The binder covers a patch of helix, strand and loop on a bacterial CheR-type methyltransferase domain-containing protein. It is a 65-residue minibinder, and every edit below is made to it. All structures and outcomes here come from computer prediction, with nothing measured in an assay.

Target sequence: MSFSQFFKNVELISELIDHVKILINFQSEIRIWDAGCGMCHSTYMMAILLAESIGMQAYTDKVTIIATDIDELRTFKSNAEIGIYPKSNLTNMPNDLVSKYFEEDNFYYQVKENIRQKVQYKRHDLLTYKSVGSDFDAIICSNVMHHFSPIEQGKVLDMFTSSLKSGGMIFRV

Starting binder, the first running best: MKKKYKNLKLKIIHLKFPDGDEDDFKDDDEVRILIYDEDDEIILSADMSFKEAKKYRKKIKKQNQ

Folding the sequences together gives this model.
């Protein structure tokens, strides 16, 4: 069975969304850091599932996602900003989500602009131990930490913790 | 996509040996394709097998006609 890269972190994303659903009732802004975003498959799956869960208006009005990756080959910016993926990348994506959130072209799907406009990309190395912002409500970091030594992991987690708003959470695997 | 892309260019980068010579790539090697528009801006980045990347090269050439 083949799984879309869009679904790799869905359980972790679901936990993040439960957190946001609580906060959305009390806050005008929701700030999310996707640390180690790669080609932004999980980034856009998170954005789409947020829009599904809280509604497109609340997503547009309140959510900001900062997506970062070391991006050694400098190739991920287009994925984050243009959101174009080969059609094979949407394997097993429910047809309702595809029709709602993607535009189809000859060989590709493109994430719709209303989803993309809330995602900001920054090339960034976590091992600088410098945050990309402050007052985050959620930091999600998947498939990155195992590349670091235990000491490096501790320093990155300290940086994440100091980047959080009171009541903010870290979602990692 | 609203914008119609013309005169697309494709570059293939080996994921393990980014500076590698394409002549040395094997069909099952993992590569990244980069598709550039007329202004040399990357519009797509995707990972696939070298075999699949060569198929995309043919598709891009056909579309540029």
């Amino acid at each position: 069975m083949s799984f879309s890269q869009f679904f790799k972190n869905v359980e972790l994303i679901s936990e993040l969304i439960d957190h946001v659903k609580i906060l959305i009732n009390f806050q005008s802004e929701i700030r999310i850091w996707d640390a180690g975003c790669g080609m932004c498959h999980s980034t856009y799956m998170m954005a789409i599932l947020l829009a599904e869960s809280i509604g497109m208006q609340a997503y547009t009005d309140k959510v900001t996602i900062i997506a970062t990756d070391i991006d050694e080959l400098r190739t991920f910016k287009s994925n984050a900003e243009i959101g174009i993926y080969p059609k094979s990348n949407l394997t097993n994506m429910p047809n309702d989500l595809v029709s709602k959130y993607f535009e189809e072209d000859n060989f590709y799907y493109q994430v719709k602009e209303n989803i993309r406009q809330k995602v900001q990309y920054k090339r960034h190395d976590l091992l600088t131990y410098k945050s990309v912002g402050s007052d985050f409500d959620a930091i999600i970091c998947s498939n990155v930490m195992h590349h670091f030594s235990p000491i490096e992991q501790g320093k990155v987690l300290d940086m994440f913790t100091s980047s959080l708003k009171s009541g903010g959470m870290i979602f990692r695997v | 996509m609203k914008k119609k892309y013309k005169n697309l260019k494709l570059k293939i980068i080996h994921l393990k040996f980014p500076d590698g010579d394409e002549d040395d790539f094997k069909d099952d090697d993992e590569v990244r394709i980069l598709i550039y528009d007329e202004d040399d801006e990357i519009i797509l980045s995707a990972d696939m097998s070298f075999k699949e990347a060569k198929k995309y090269r043919k598709k891009i050439k056909k579309q540029n006609q």

Problem: Binder Ala46, in strand 3, rests against target Pro86. Should the A46M mutant be considered a downgrade from the running best?

Solution: Yes, a predicted downgrade, so alanine stays. The mutant cannot be placed reliably on the target, perhaps because methionine needs more room than this site offers.

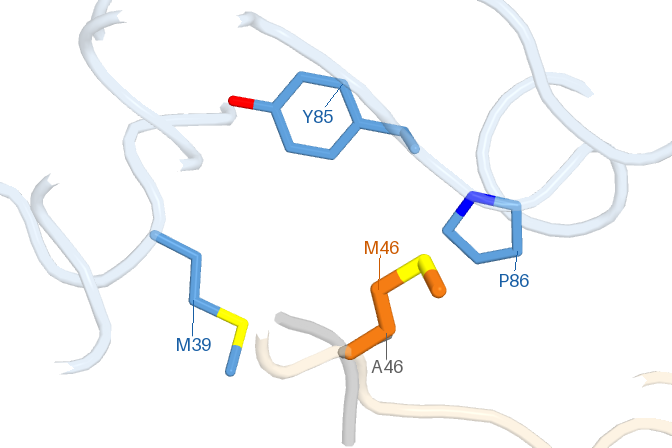
A46M beside target Met39, Tyr85 and Pro86, with the old side chain gray, the new one orange and target residues blue. The close-ups each come from a single predicted structure, whose polar contacts are dashed; the text counts only contacts that most of the models share.

Problem: Binder Ile60, in the helix, has no consistent contact with the target. Will I60L let the binder engage more strongly?

Solution: No, about as strongly in the prediction, and isoleucine stays. Leucine reaches target Phe107, but this exchange of similar hydrophobic side chains apparently adds little.

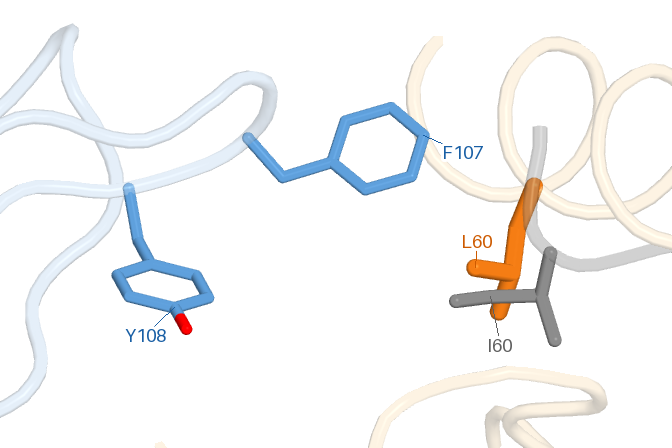
I60L beside target Phe107 and Tyr108.

Problem: Binder Ile42, in a loop, leans on target Ser78, while helix residue Lys59 only grazes target Phe107. If we introduce I42Q and K59E, should we expect improvement?

Solution: Yes, a large improvement is expected, and this becomes the running best. Gln42 still touches target Ser78 and now hydrogen-bonds to it and to the Thr75 backbone. Glu59 makes no lasting contact, while binder Ile35 reaches target Phe107. An amide plausibly suits this polar spot better than a hydrocarbon, though the two edits' contributions cannot be separated.

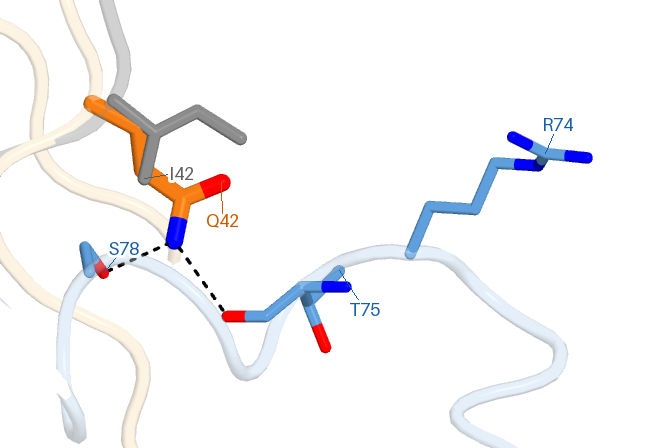
I42Q beside target Arg74, Thr75 and Ser78.

Problem: Binder loop residue Pro18 touches target Leu73. Binder Arg32, in strand 2, lies against target Met39, Thr75 and Phe76 and hydrogen-bonds to Thr75. Would P18F with R32H be expected to raise or lower binding?

Solution: Lower it sharply, most likely, so both edits are dropped. No dependable binding pose emerges. Histidine may lack arginine's reach, or phenylalanine may disturb a loop that proline stiffens.

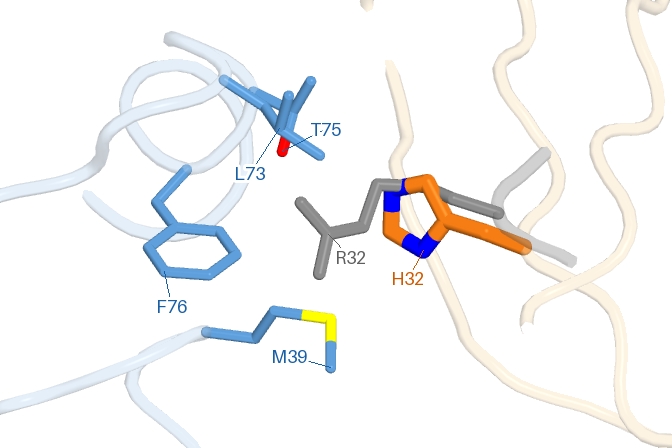
R32H beside target Met39, Leu73, Thr75 and Phe76.

Problem: Binder Leu8, in a loop, meets target Phe107, and binder Leu34, in strand 2, meets target Thr75. Does L8A with L34A raise, lower or preserve predicted binding?

Solution: It lowers it greatly, and both leucines stay. The complex is no longer modelled with confidence. Trimming two side chains probably removes useful hydrophobic surface, though either edit could be responsible.

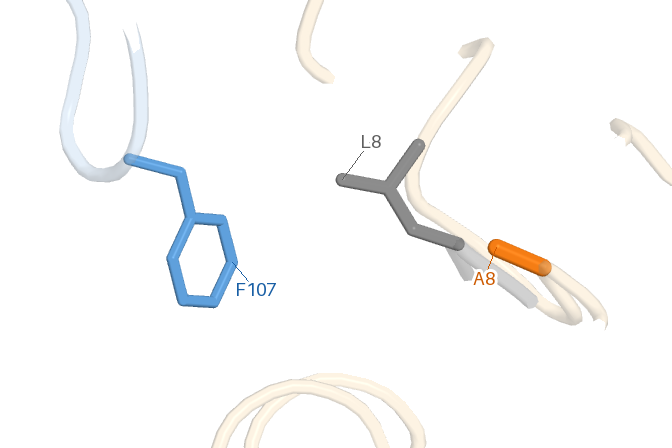
L8A beside target Phe107.

Problem: Binder Gln42 hydrogen-bonds to target Ser78 and the Thr75 backbone, and helix residue Tyr56 touches target Pro86 and Phe107. Does the mutant with Q42N and Y56W lose or gain predicted affinity?

Solution: It loses predicted affinity and is set aside. Asn42 keeps the bond to target Ser78 but misses the Thr75 backbone, while Trp56 retains both neighbours. Binder Leu8 and Ile35 leave target Phe107, and binder Ser45 loses a hydrogen bond to target Asn79. The shorter amide, the bulkier ring or both may be the cause.

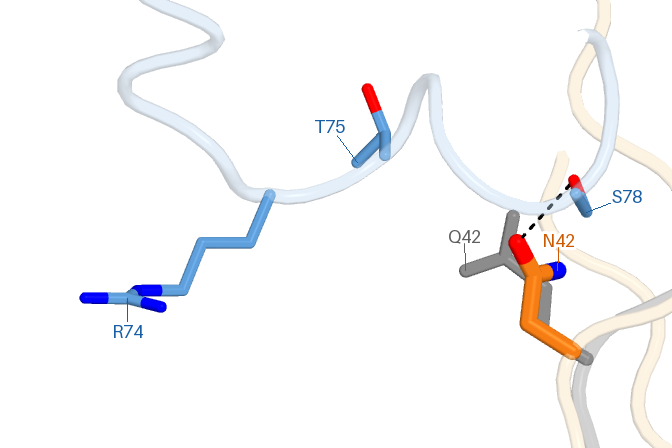
Q42N beside target Arg74, Thr75 and Ser78.

Problem: Binder Gln63, in the helix, touches target Asn106 and Phe107. Is the Q63Y mutant a downgrade from the running best?

Solution: No, a predicted upgrade, and it is carried forward. Tyr63 touches only target Asn106, while binder Tyr5 loses target Tyr108 and binder Tyr56 loses target Pro86. These contacts do not explain the gain.

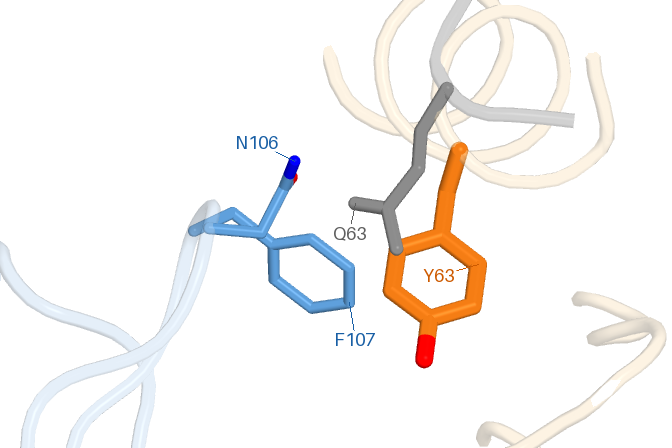
Q63Y beside target Asn106 and Phe107.

Problem: Binder Leu44, in strand 3, lies across target Ile84, Tyr85 and Pro86. Will L44M let the binder engage more strongly?

Solution: Yes, more strongly in the prediction, making this the running best. Met44 keeps all three neighbours and adds a backbone hydrogen bond to target Ser78. Binder Tyr5 regains target Tyr108, and binder Tyr56 regains target Pro86 and hydrogen-bonds to the Phe107 backbone, although binder Tyr63 leaves target Asn106. A flexible, unbranched hydrophobic chain may let the strand settle better.

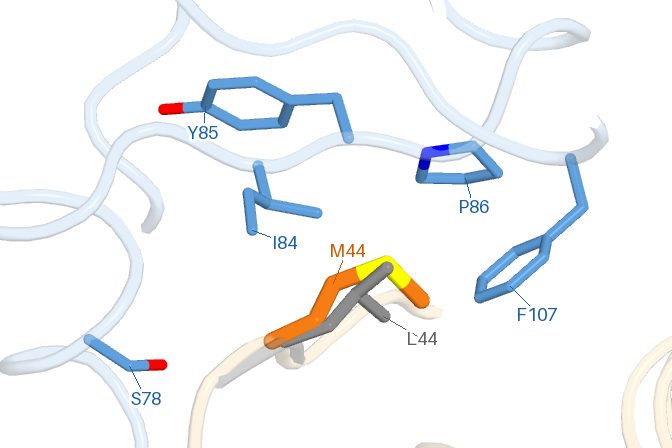
L44M beside target Ser78, Ile84, Tyr85, Pro86 and Phe107.

Problem: Binder Ile43, in strand 3, nestles against target Ile82 and Ile84. If we introduce I43E, should we expect improvement?

Solution: No, expect a steep decline; isoleucine stays. The prediction finds no convincing pose, probably because two hydrocarbon neighbours cannot compensate a carboxylate for the water it gives up.

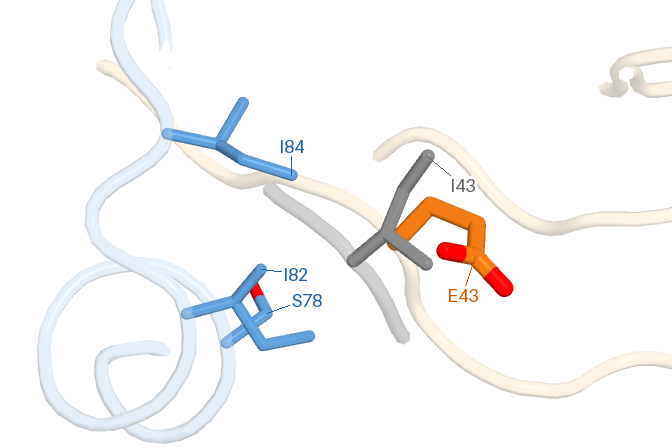
I43E beside target Ser78, Ile82 and Ile84.

Problem: Binder loop residue Tyr5 touches target Ile84 and Tyr108, and Asp47, in strand 3, touches target Met39. Would Y5L with D47Y be expected to raise or lower binding?

Solution: Lower it considerably, most likely, so neither edit is kept. The binder shifts position. Leu5 now touches target Ile82 and makes a backbone hydrogen bond to target Arg116, while Tyr47 remains by target Met39. Binder Leu8 and Leu10 form backbone bonds to target Tyr108, but the binder loses its Lys4 bond to target Gln110 and its Pro18 contact with target Leu73. Removing one ring or adding the other may unsettle the original fit.

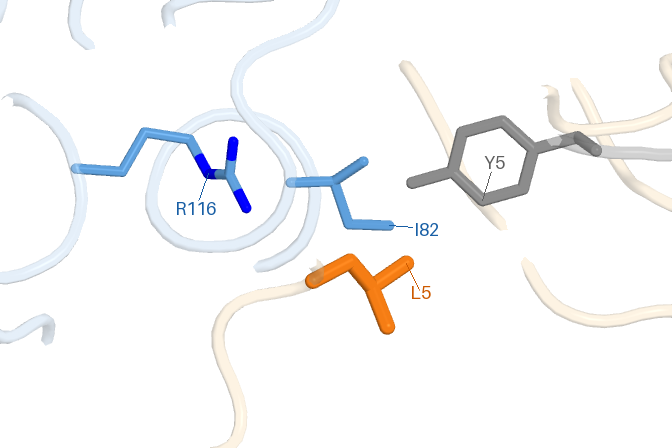
Superimposed view of Y5L beside target Ile82 and Arg116.

Problem: Binder Pro18 touches target Leu73, while binder Arg32 spans target Met39, Thr75 and Phe76. Does P18K with R32Q raise, lower or preserve predicted binding?

Solution: It lowers it, and the running best stands. Lys18 still reaches target Leu73. Gln32 keeps target Met39 and Thr75, hydrogen bond included, but misses Phe76. Arginine's length may matter, but both mutants that replace it also remove the proline.

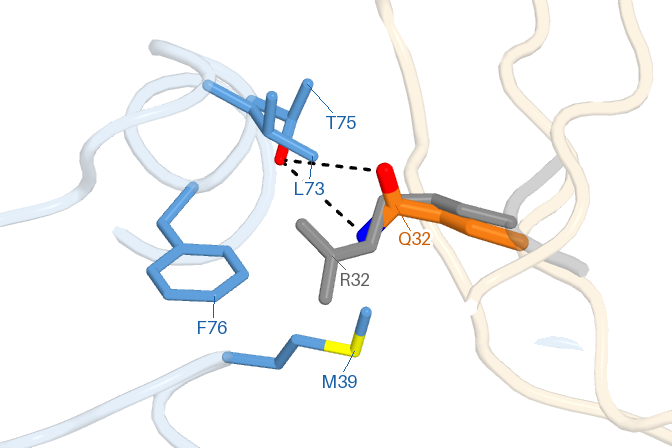
R32Q beside target Met39, Leu73, Thr75 and Phe76.

Problem: Binder Ala46 still sits against target Pro86. Does the A46E mutant lose or gain predicted affinity?

Solution: It loses predicted affinity, so alanine stays. Glu46 keeps target Pro86 and hydrogen-bonds to target His41, and the binder helix gains contacts with target Asn106 and Phe107. However, binder Gln42 no longer rests on target Thr75, and binder Tyr56 loses its bond to the target Phe107 backbone. Taken with A46M, this suggests a site suited to a small residue.

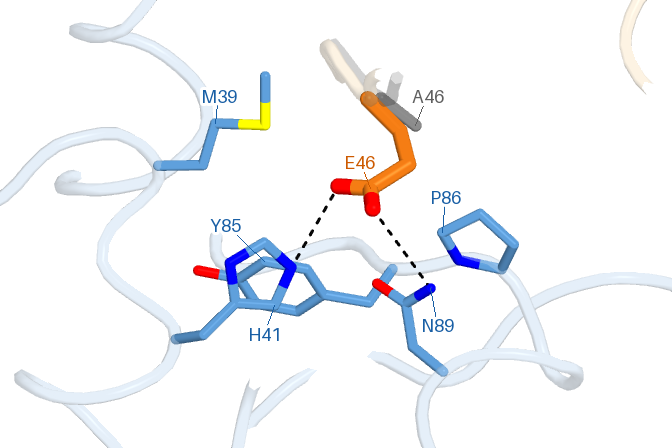
A46E beside target Met39, His41, Tyr85, Pro86 and Asn89.

Problem: Binder Tyr63 now lies against target Phe107. Is the Y63N mutant a downgrade from the running best?

Solution: No, essentially a lateral move in the prediction, and tyrosine stays. Asn63 also touches target Phe107. Binder Lys2 gains a hydrogen bond to the target Glu104 backbone as binder Lys4 loses its bond to target Gln110. Despite the earlier gain from tyrosine, a ring seems dispensable here.

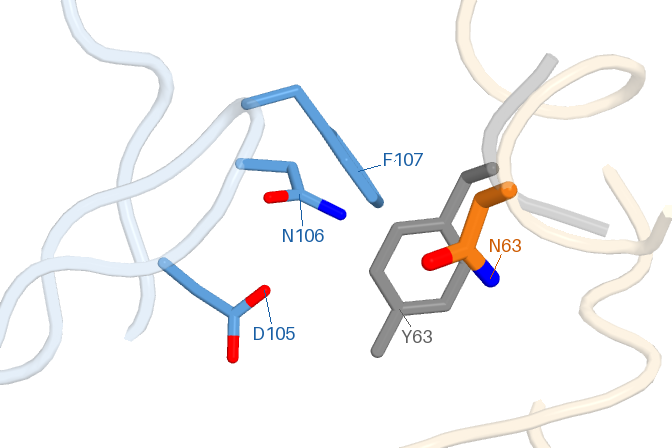
Y63N beside target Asp105, Asn106 and Phe107.

Problem: Binder Tyr5 rests its ring on target Ile84 and Tyr108. Will Y5F let the binder engage more strongly?

Solution: No, about as strongly in the prediction, so tyrosine is retained. Phe5 keeps both neighbours, suggesting that the hydroxyl contributes little. Binder Lys4 gains a salt bridge with target Glu103 and binder Tyr63 touches target Asn106, while binder Met44 and Tyr56 each lose a hydrogen bond.

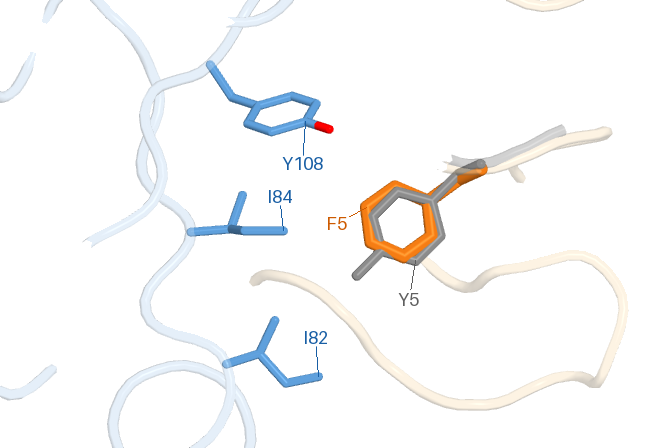
Y5F beside target Ile82, Ile84 and Tyr108.

Problem: Binder Met44 covers target Ile84, Tyr85 and Pro86 and makes a backbone hydrogen bond to target Ser78. If we introduce M44Q, should we expect improvement?

Solution: No, expect a major decline; methionine stays. The mutant has no trustworthy pose. Glutamine is similar in length and flexibility, so its polarity is the likely problem on a patch that accepts leucine and methionine.

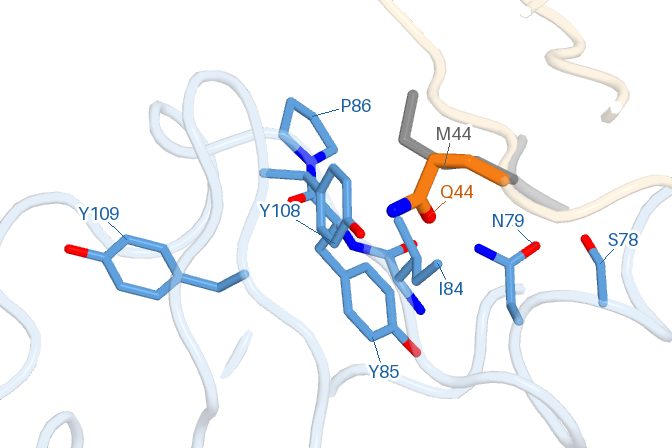
Superimposed view of M44Q beside target Ser78, Asn79, Ile84, Tyr85, Pro86 and Tyr108.

Problem: Binder Ser45, in strand 3, touches target Thr75 and hydrogen-bonds to its backbone and to target Asn79. Would S45D be expected to raise or lower binding?

Solution: Lower it greatly, most likely, and serine stays. The binder's placement becomes uncertain. Aspartate is larger and charged, and its side chain cannot donate a hydrogen bond as serine's does, so it probably disrupts this polar network.

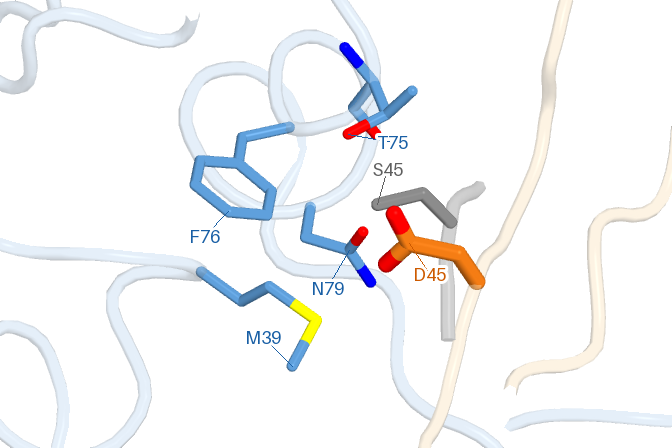
S45D beside target Met39, Thr75, Phe76 and Asn79.

The overall best design carries I42Q, L44M, K59E and Q63Y. It is predicted to bind far better than the start, with a confidently modelled interface.

Final binder: MKKKYKNLKLKIIHLKFPDGDEDDFKDDDEVRILIYDEDDEQIMSADMSFKEAKKYRKEIKKYNQ

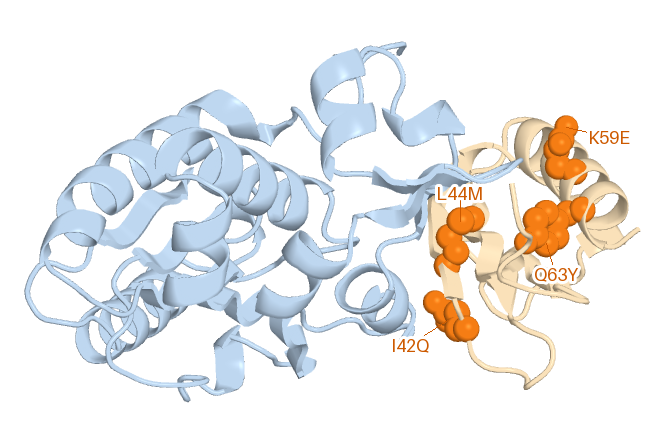
The whole final complex, with the target pale blue, the binder pale orange and side chains that differ from the start as orange spheres.

The predictions favor an interface centred on binder positions 42 to 46. Position 43 suits a hydrophobic side chain against target Ile82 and Ile84, and position 44 suits methionine over target Ile84, Tyr85 and Pro86. Serine at 45 bonds to target Thr75 and Asn79, and a small alanine at 46 fits beside target Pro86. Glutamine at 42 bridges target Thr75 and Ser78, though it is never tested alone.

Around that core, the predictions favor keeping binder Arg32 and Leu34 on target Thr75, Pro18 on target Leu73, and Leu8 and Tyr56 on target Phe107, all on evidence from paired edits. Binder position 5 accepts tyrosine or phenylalanine, 60 isoleucine or leucine, and 63 tyrosine or asparagine. The clearest things to avoid are acidic residues at 43 and 45, a polar side chain at 44 and bulk at 46.